Researcher: A tryptophan sits among glutamates and hydrophobic side chains on a mostly helical face of our target, adenylosuccinate lyase from Sphingobacterium.

The target sequence is MDNQRFQTISEALYQYGASDLNKDILKHISIDELICVSTSTENQRAAFRAAWALEHILLSSVDLLHRYQKQIATLYITTTNWSVLRSISKLLLELHKASKKGLDLPDEDNEEKLLEKTFQLLADTNCPIAVRCNAYDILLAFVVKHPWLAHELRIQIQFDLEKKNTPALSSRGLRILKKLKD

The starting minibinder, 66 residues long, is SKEIERVTQTVLDIKASGAMSDRELRRYGFRDFMRLIMSYARQGETELAQQAWDARRRVKALVFDN

Predicted starting complex, target first:
């Protein structure tokens, strides 16, 4: 993407409020362009705003989300921006939910990289609560294929709750711990 | 570290013996690496956790890169 187009997209995104984050954005800015801006390490604010737009647009259309599943998985694996991770982890969770309905999951190579990334996030003490909670649910979604994850996920949730118990962490964590008993 | 070397050799032995198929290795064969990494992270051993991640990556390349 050229620098002028990047700046034009960024300026538009800065003006959008929550009610503007819908498919009408696609009349002016493509999903591919939003993904490109979301990868920016130099402009973390623009990256956040682009990922936030992606979140709303793609959660509103499972067909679009599925079409871009490889790019979403790549963004989750590669980004170090916590705000982008919050939005993209929600999209990844939606992709995993859809797998119960016959939609495709990332291929085996991407699955392994997703698991590795998710463990890296949980090992990072700077991981925000929202991202951490989504990471728990991502690991839980993989327990069927990887039963050994159940034990490690339980230990990690119990450790995190002992270190810092917040309403959000407790609500998500305790619900998952109940499911892991079985 | 001694634990990283032990976990590494265990995975290599499993691959060499054929005790697990490649599919089984992908699902179960690296669980001890993950447990060790997370244990190091919880103990604040950031450098050891990174060394264990690197070792896991190298072992996976060796056992699946054929």
């Amino acid at each position: 993407m050229d620098n002028q187009r990047f700046q034009t997209i960024s300026e538009a995104l800065y003006q959008y409020g929550a009610s503007d984050l819908n498919k009408d954005i696609l009349k002016h800015i493509s999903i591919d362009e939003l993904i490109c801006v979301s990868t920016s390490t130099e402009n973390q604010r623009a990256a956040f705003r682009a990922a936030w737009a992606l979140e709303h647009i793609l959660l509103s259309s499972v067909d679009l989300l599925h079409r871009y599943q490889k790019q979403i998985a790549t963004l989750y694996i590669t980004t170090t921006n916590w705000s982008v991770l919050r939005s993209i982890s929600k999209l990844l969770l939606e992709l995993h939910k859809a797998s119960k309905k016959g939609l495709d999951l990332p291929d085996e190579d991407n699955e392994e990289k997703l698991l590795e990334k998710t463990f890296q996030l949980l090992a990072d003490t700077n991981c925000p609560i929202a991202v951490r909670c989504n990471a728990y649910d991502i690991l839980l979604a993989f327990v069927v294929k990887h039963p050994w994850l159940a034990h490690e996920l339980r230990i990690q949730i119990q450790f995190d709750l002992e270190k810092k118990n917040t309403p959000a962490l407790s609500s998500r964590g305790l619900r998952i711990l109940k499911k892991l008993k079985d | 570290s001694k634990e990283i070397e032990r976990v590494t050799q265990t995975v290599l032995d499993i691959k060499a013996s054929g005790a697990m198929s490649d599919r089984e290795l992908r699902r179960y064969g690296f669980r001890d690496f993950m447990r060790l990494i997370m244990s190091y992270a919880r103990q604040g051993e950031t450098e050891l956790a990174q060394q264990a991640w690197d070792a896991r990556r190298r072992v996976k390349a060796l056992v699946f890169d054929n």

Modeller: That is the target's W148, near F119, with binder helices 2 and 3 lying against the site. Every structure and outcome here is computed, with no assay behind it.

Researcher: Does R35P+R42G exceed, retain or fall short of the starting binder's predicted binding?

Modeller: It falls short, with no reliable placement. In helix 2, R35 only grazes target H151 and E152, while R42 forms a salt bridge with E152, hydrogen-bonds to Q156 and touches F159. Glycine cannot supply those contacts and proline disrupts helices, so either edit could be responsible.

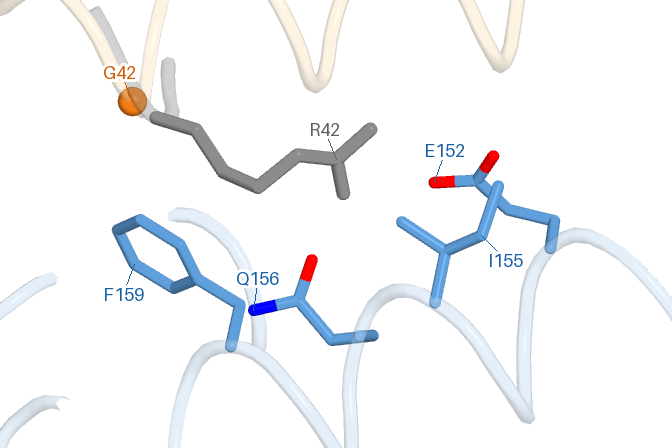
R42G beside target E152, Q156 and F159, overlaid on the earlier pose, with the old side chain gray, the new residue orange and the target blue. Only one of the repeated predictions is pictured each time, with dashes for its possible hydrogen bonds; the discussion ignores those that don't recur across predictions.

Researcher: Would R31M+R42W bind better or worse in the model?

Modeller: Worse, and its position is uncertain. Binder R31, also in helix 2, normally rests against target W148. Methionine removes its charge, while tryptophan at 42 cannot form the salt bridge with E152.

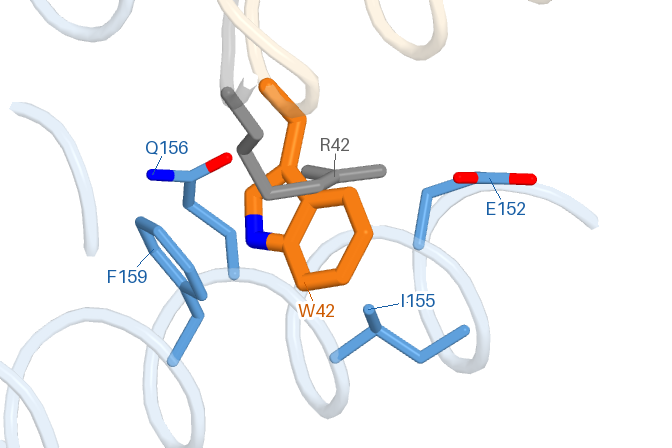
R42W with target E152, I155, Q156 and F159.

Researcher: Does R27K+M38Y gain or lose predicted affinity?

Modeller: It loses affinity and docks unconvincingly. In helix 2, R27 touches target H146 and makes a backbone hydrogen bond with W148, while M38 nestles among F119, L122, A123, E152 and Q156. A rigid tyrosine may crowd that hollow, though lysine could share the blame.

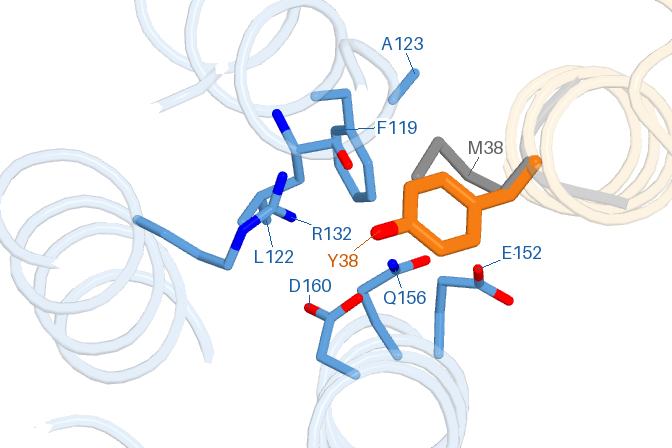
M38Y overlaid on the earlier pose, near target F119, L122 and A123.

Researcher: Is the computed effect of R27Q positive, negative or null?

Modeller: Negative, with no dependable pose. Glutamine is shorter and neutral, so it may suit the H146 loop less well, but the contacts leave the cause open.

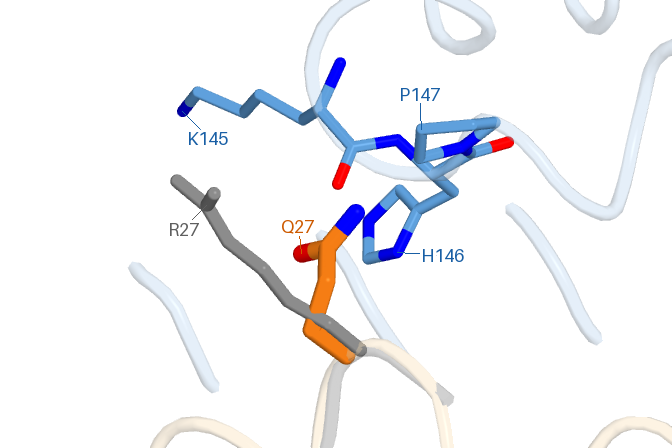
R27Q overlaid on the earlier pose, beside target K145, H146 and P147.

Researcher: If we make M34F+R57Q, do we lose predicted affinity?

Modeller: No, we gain it, and this becomes the best design so far. In helix 2, F34 keeps methionine's contacts with target F119 and W148 and adds E116. In helix 3, Q57 gives up arginine's salt bridge and only brushes E116, while binder K60 stops leaning on E112. An aromatic ring between two others plausibly helps, though neither edit is isolated.

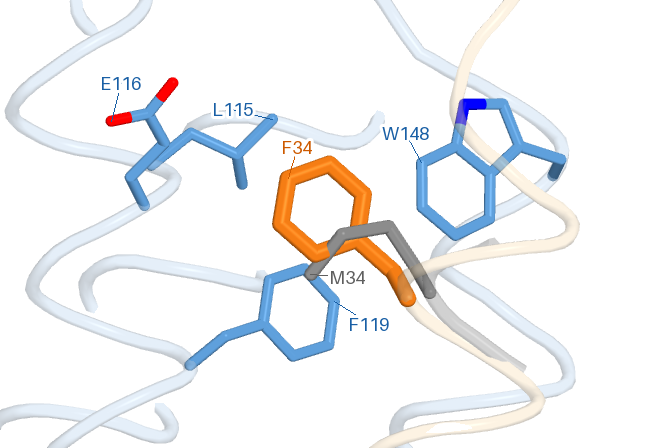
M34F among target L115, E116, F119 and W148.

Researcher: Does R42H+R56V improve modelled recognition of the target?

Modeller: No, it worsens. H42 still reaches Q156 and F159 but loses the E152 salt bridge, which binder R35 picks up. In helix 3, R56 bridges to target E112 and E116, whereas valine scarcely reaches E116. Both shorter side chains probably engage these glutamates too little.

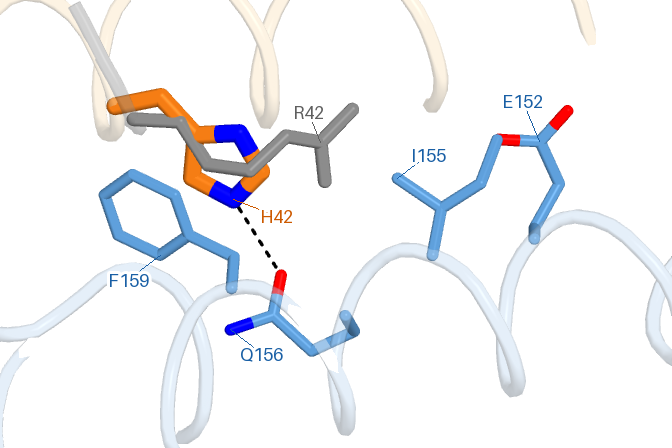
R42H with target E152, I155, Q156 and F159.

Researcher: How does F34V+M38I compare with the best design so far?

Modeller: Its predicted binding falls far short, and no clear pose emerges. Both original residues cover target F119. Their beta-branched replacements have less reach and favor helices less, so they may leave that hydrophobic patch poorly filled.

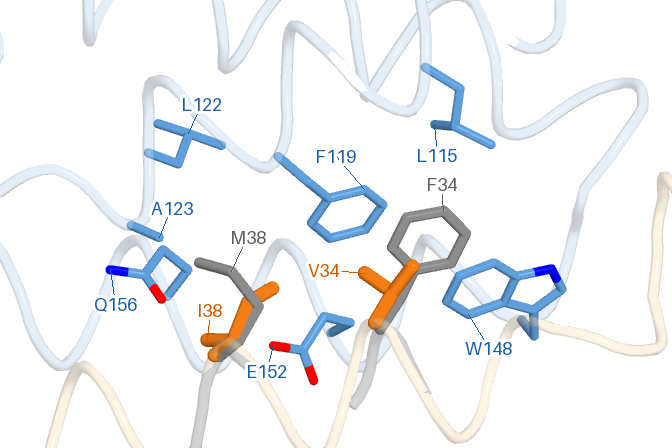
F34V+M38I overlaid on the earlier pose, near target F119, L122 and W148.

Researcher: Would M38L+R42A be predicted to bind better or worse?

Modeller: Much worse, without a trustworthy placement. Leucine stays hydrophobic but branches where methionine can thread toward L122, and alanine cannot reproduce arginine's bonds to E152 and Q156. Either loss could explain it.

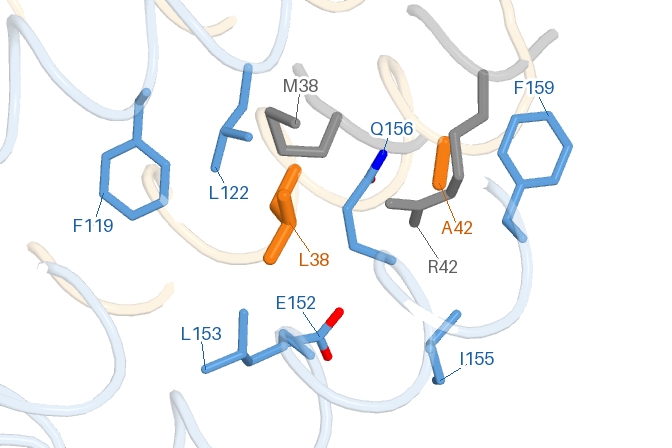
M38L+R42A with target F119, L122, E152, Q156 and F159.

Researcher: Does R31E gain or lose affinity in the prediction?

Modeller: It loses affinity. E31 keeps the W148 contact and even adds a hydrogen bond there, while binder R42 gains contact with I155. Those changes don't explain the drop, but reversing a charge near an acidic surface might.

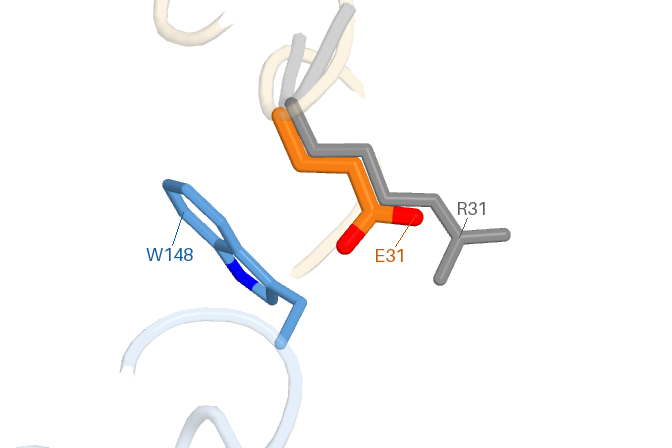
R31E beside target W148.

Researcher: What is the computed effect of R31M+R56A?

Modeller: Negative, and the docking becomes doubtful. Methionine changes the side chain against W148, and alanine cannot reach across to E112 and E116. Removing two positive charges may weaken attraction to this face.

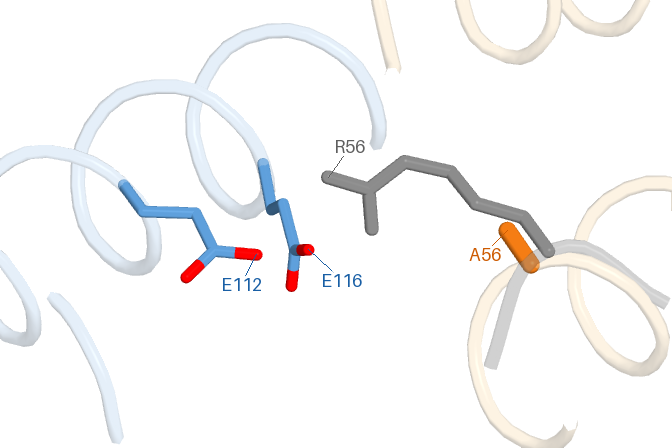
R56A with target E112 and E116.

Researcher: Does R23D+F34Y cost us predicted affinity?

Modeller: No, affinity is about the same. In helix 2, D23 loses arginine's salt bridge with target E108, while Y34 preserves the ring's contacts with E116, F119 and W148. That bridge seems dispensable and the hydroxyl tolerated, unless their effects cancel. We keep R23 and F34.

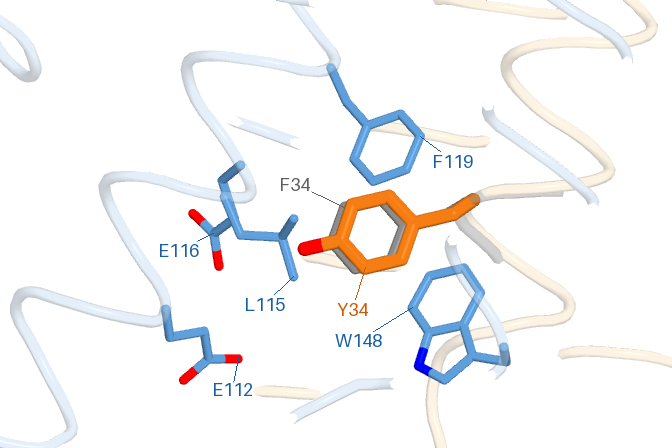
F34Y near target E116, F119 and W148.

Researcher: Does R31Y+Q57H confer improved recognition in the model?

Modeller: No, it is essentially unaffected, so neither edit is kept. Y31 lies against W148 as arginine does. H57 loses glutamine's faint contact with E116, and binder K60 loses its bridge to that glutamate. Position 31 apparently can manage without a positive charge.

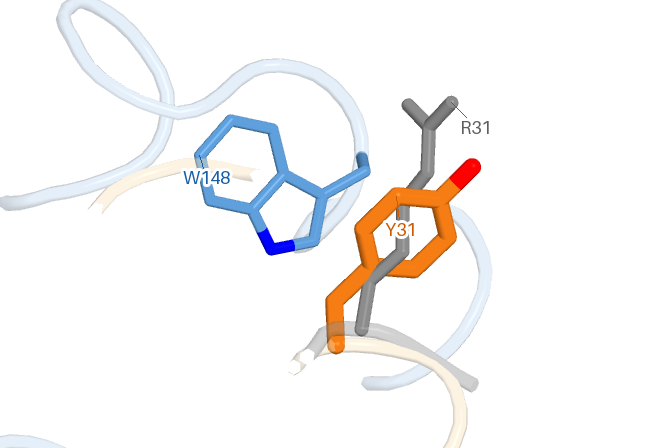
R31Y beside target W148.

Researcher: Does R56Y retain the predicted binding of the best design so far?

Modeller: It far exceeds it and is carried forward. Tyrosine gives up the salt bridges with E112 and E116, but stays against E116 and hydrogen-bonds to it. Binder R42 also settles against Q156. Considering the valine and alanine variants, I infer that reach and polar contact matter more here than charge.

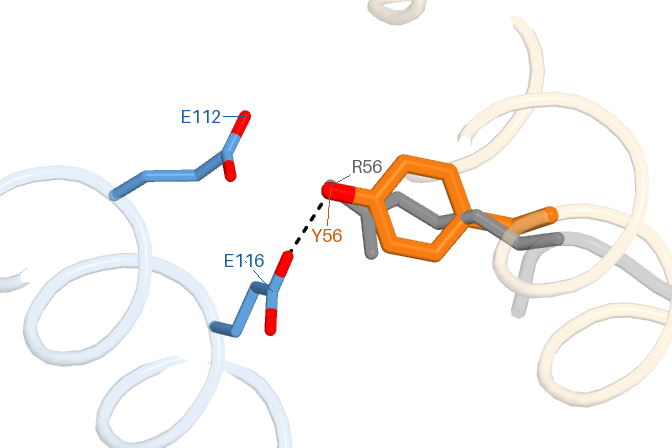
R56Y with target E112 and E116.

Researcher: With Y56 in place, would R31E bind better or worse?

Modeller: Far worse, by prediction. Glutamate still touches W148, now without the hydrogen bond. The contacts don't account for so large a drop, though charge repulsion again fits.

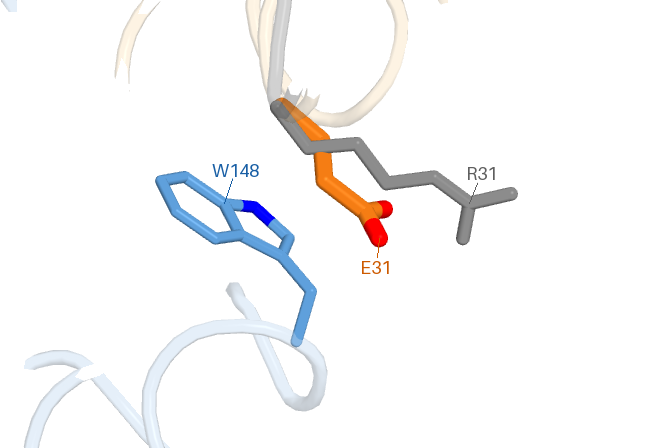
R31E next to target W148.

Researcher: Does R31E+A41N gain or lose modelled affinity?

Modeller: It loses affinity against the best design so far. E31 still meets W148, and N41, in helix 2, touches target A123 as alanine does. Binder R26 gains a salt bridge with D109, while R42 sits less closely against Q156. Asparagine may soften glutamate's penalty, but the contacts don't establish how.

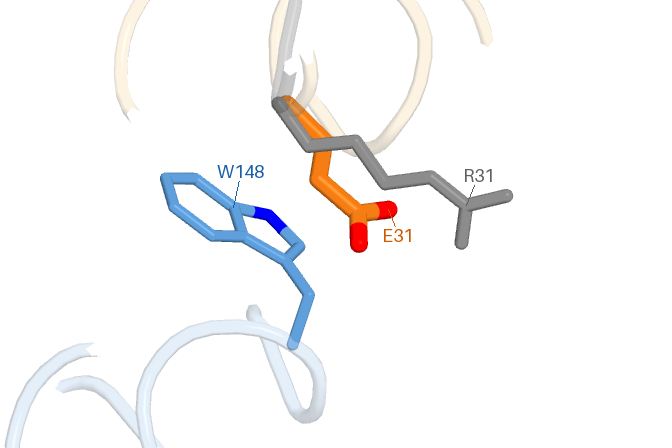
R31E and target W148.

Researcher: Is the predicted effect of D32A+W53Y positive, negative or null?

Modeller: Positive, and both edits are kept. In helix 3, tryptophan simply rests against target E116 and Q120, whereas Y53 hydrogen-bonds to both. Position 32, in helix 2, makes no lasting contact either way, but alanine favors helices and removes a negative charge, so either edit could help. Binder R26 gains contact with E112, and F30 with E112 and L115, while R27 lets go of H146 and W148.

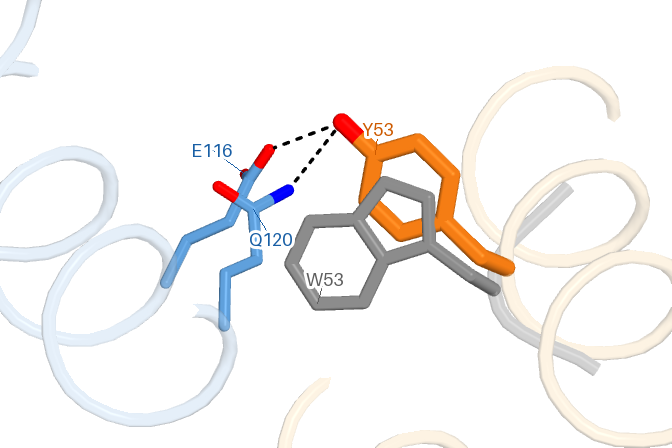
W53Y with target E116 and Q120.

Researcher: Which design is best overall?

Modeller: That one, carrying D32A+M34F+W53Y+R56Y+R57Q. It has a confidently modelled interface and is predicted to bind far better than the start.

Its sequence is SKEIERVTQTVLDIKASGAMSDRELRRYGFRAFFRLIMSYARQGETELAQQAYDAYQRVKALVFDN

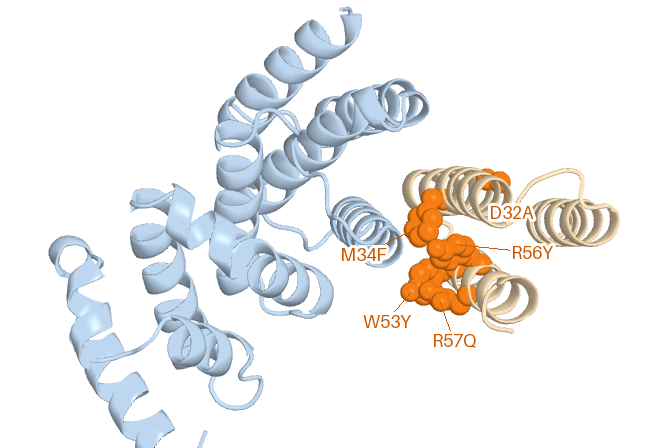
The final complex, with the target pale blue, the binder pale orange and the side chains that differ from the start as orange spheres.

Researcher: What does this target want from a binder?

Modeller: The predictions favor a hydrophobic center with polar edges. Binder F30 and an aromatic residue at 34 cover target F119, and flexible M38 reaches L122 and A123. R42 ties into E152 and Q156, though it is only ever replaced alongside another edit. R23, R26 and K60 pair with the glutamates at E108, E112 and E116.

Along helix 3, they favor Y53 and Q57 hydrogen-bonding to E116, plus tyrosine at 56, although Y56 shows no steady contact in the final complex. Against W148, position 31 suits arginine and appears to tolerate tyrosine.

They argue most clearly against glutamate at 31, and against glutamine at 27 in the starting design. From paired edits, they also caution against proline in helix 2, small side chains at 34, 42 or 56, and branched or bulky replacements for M38.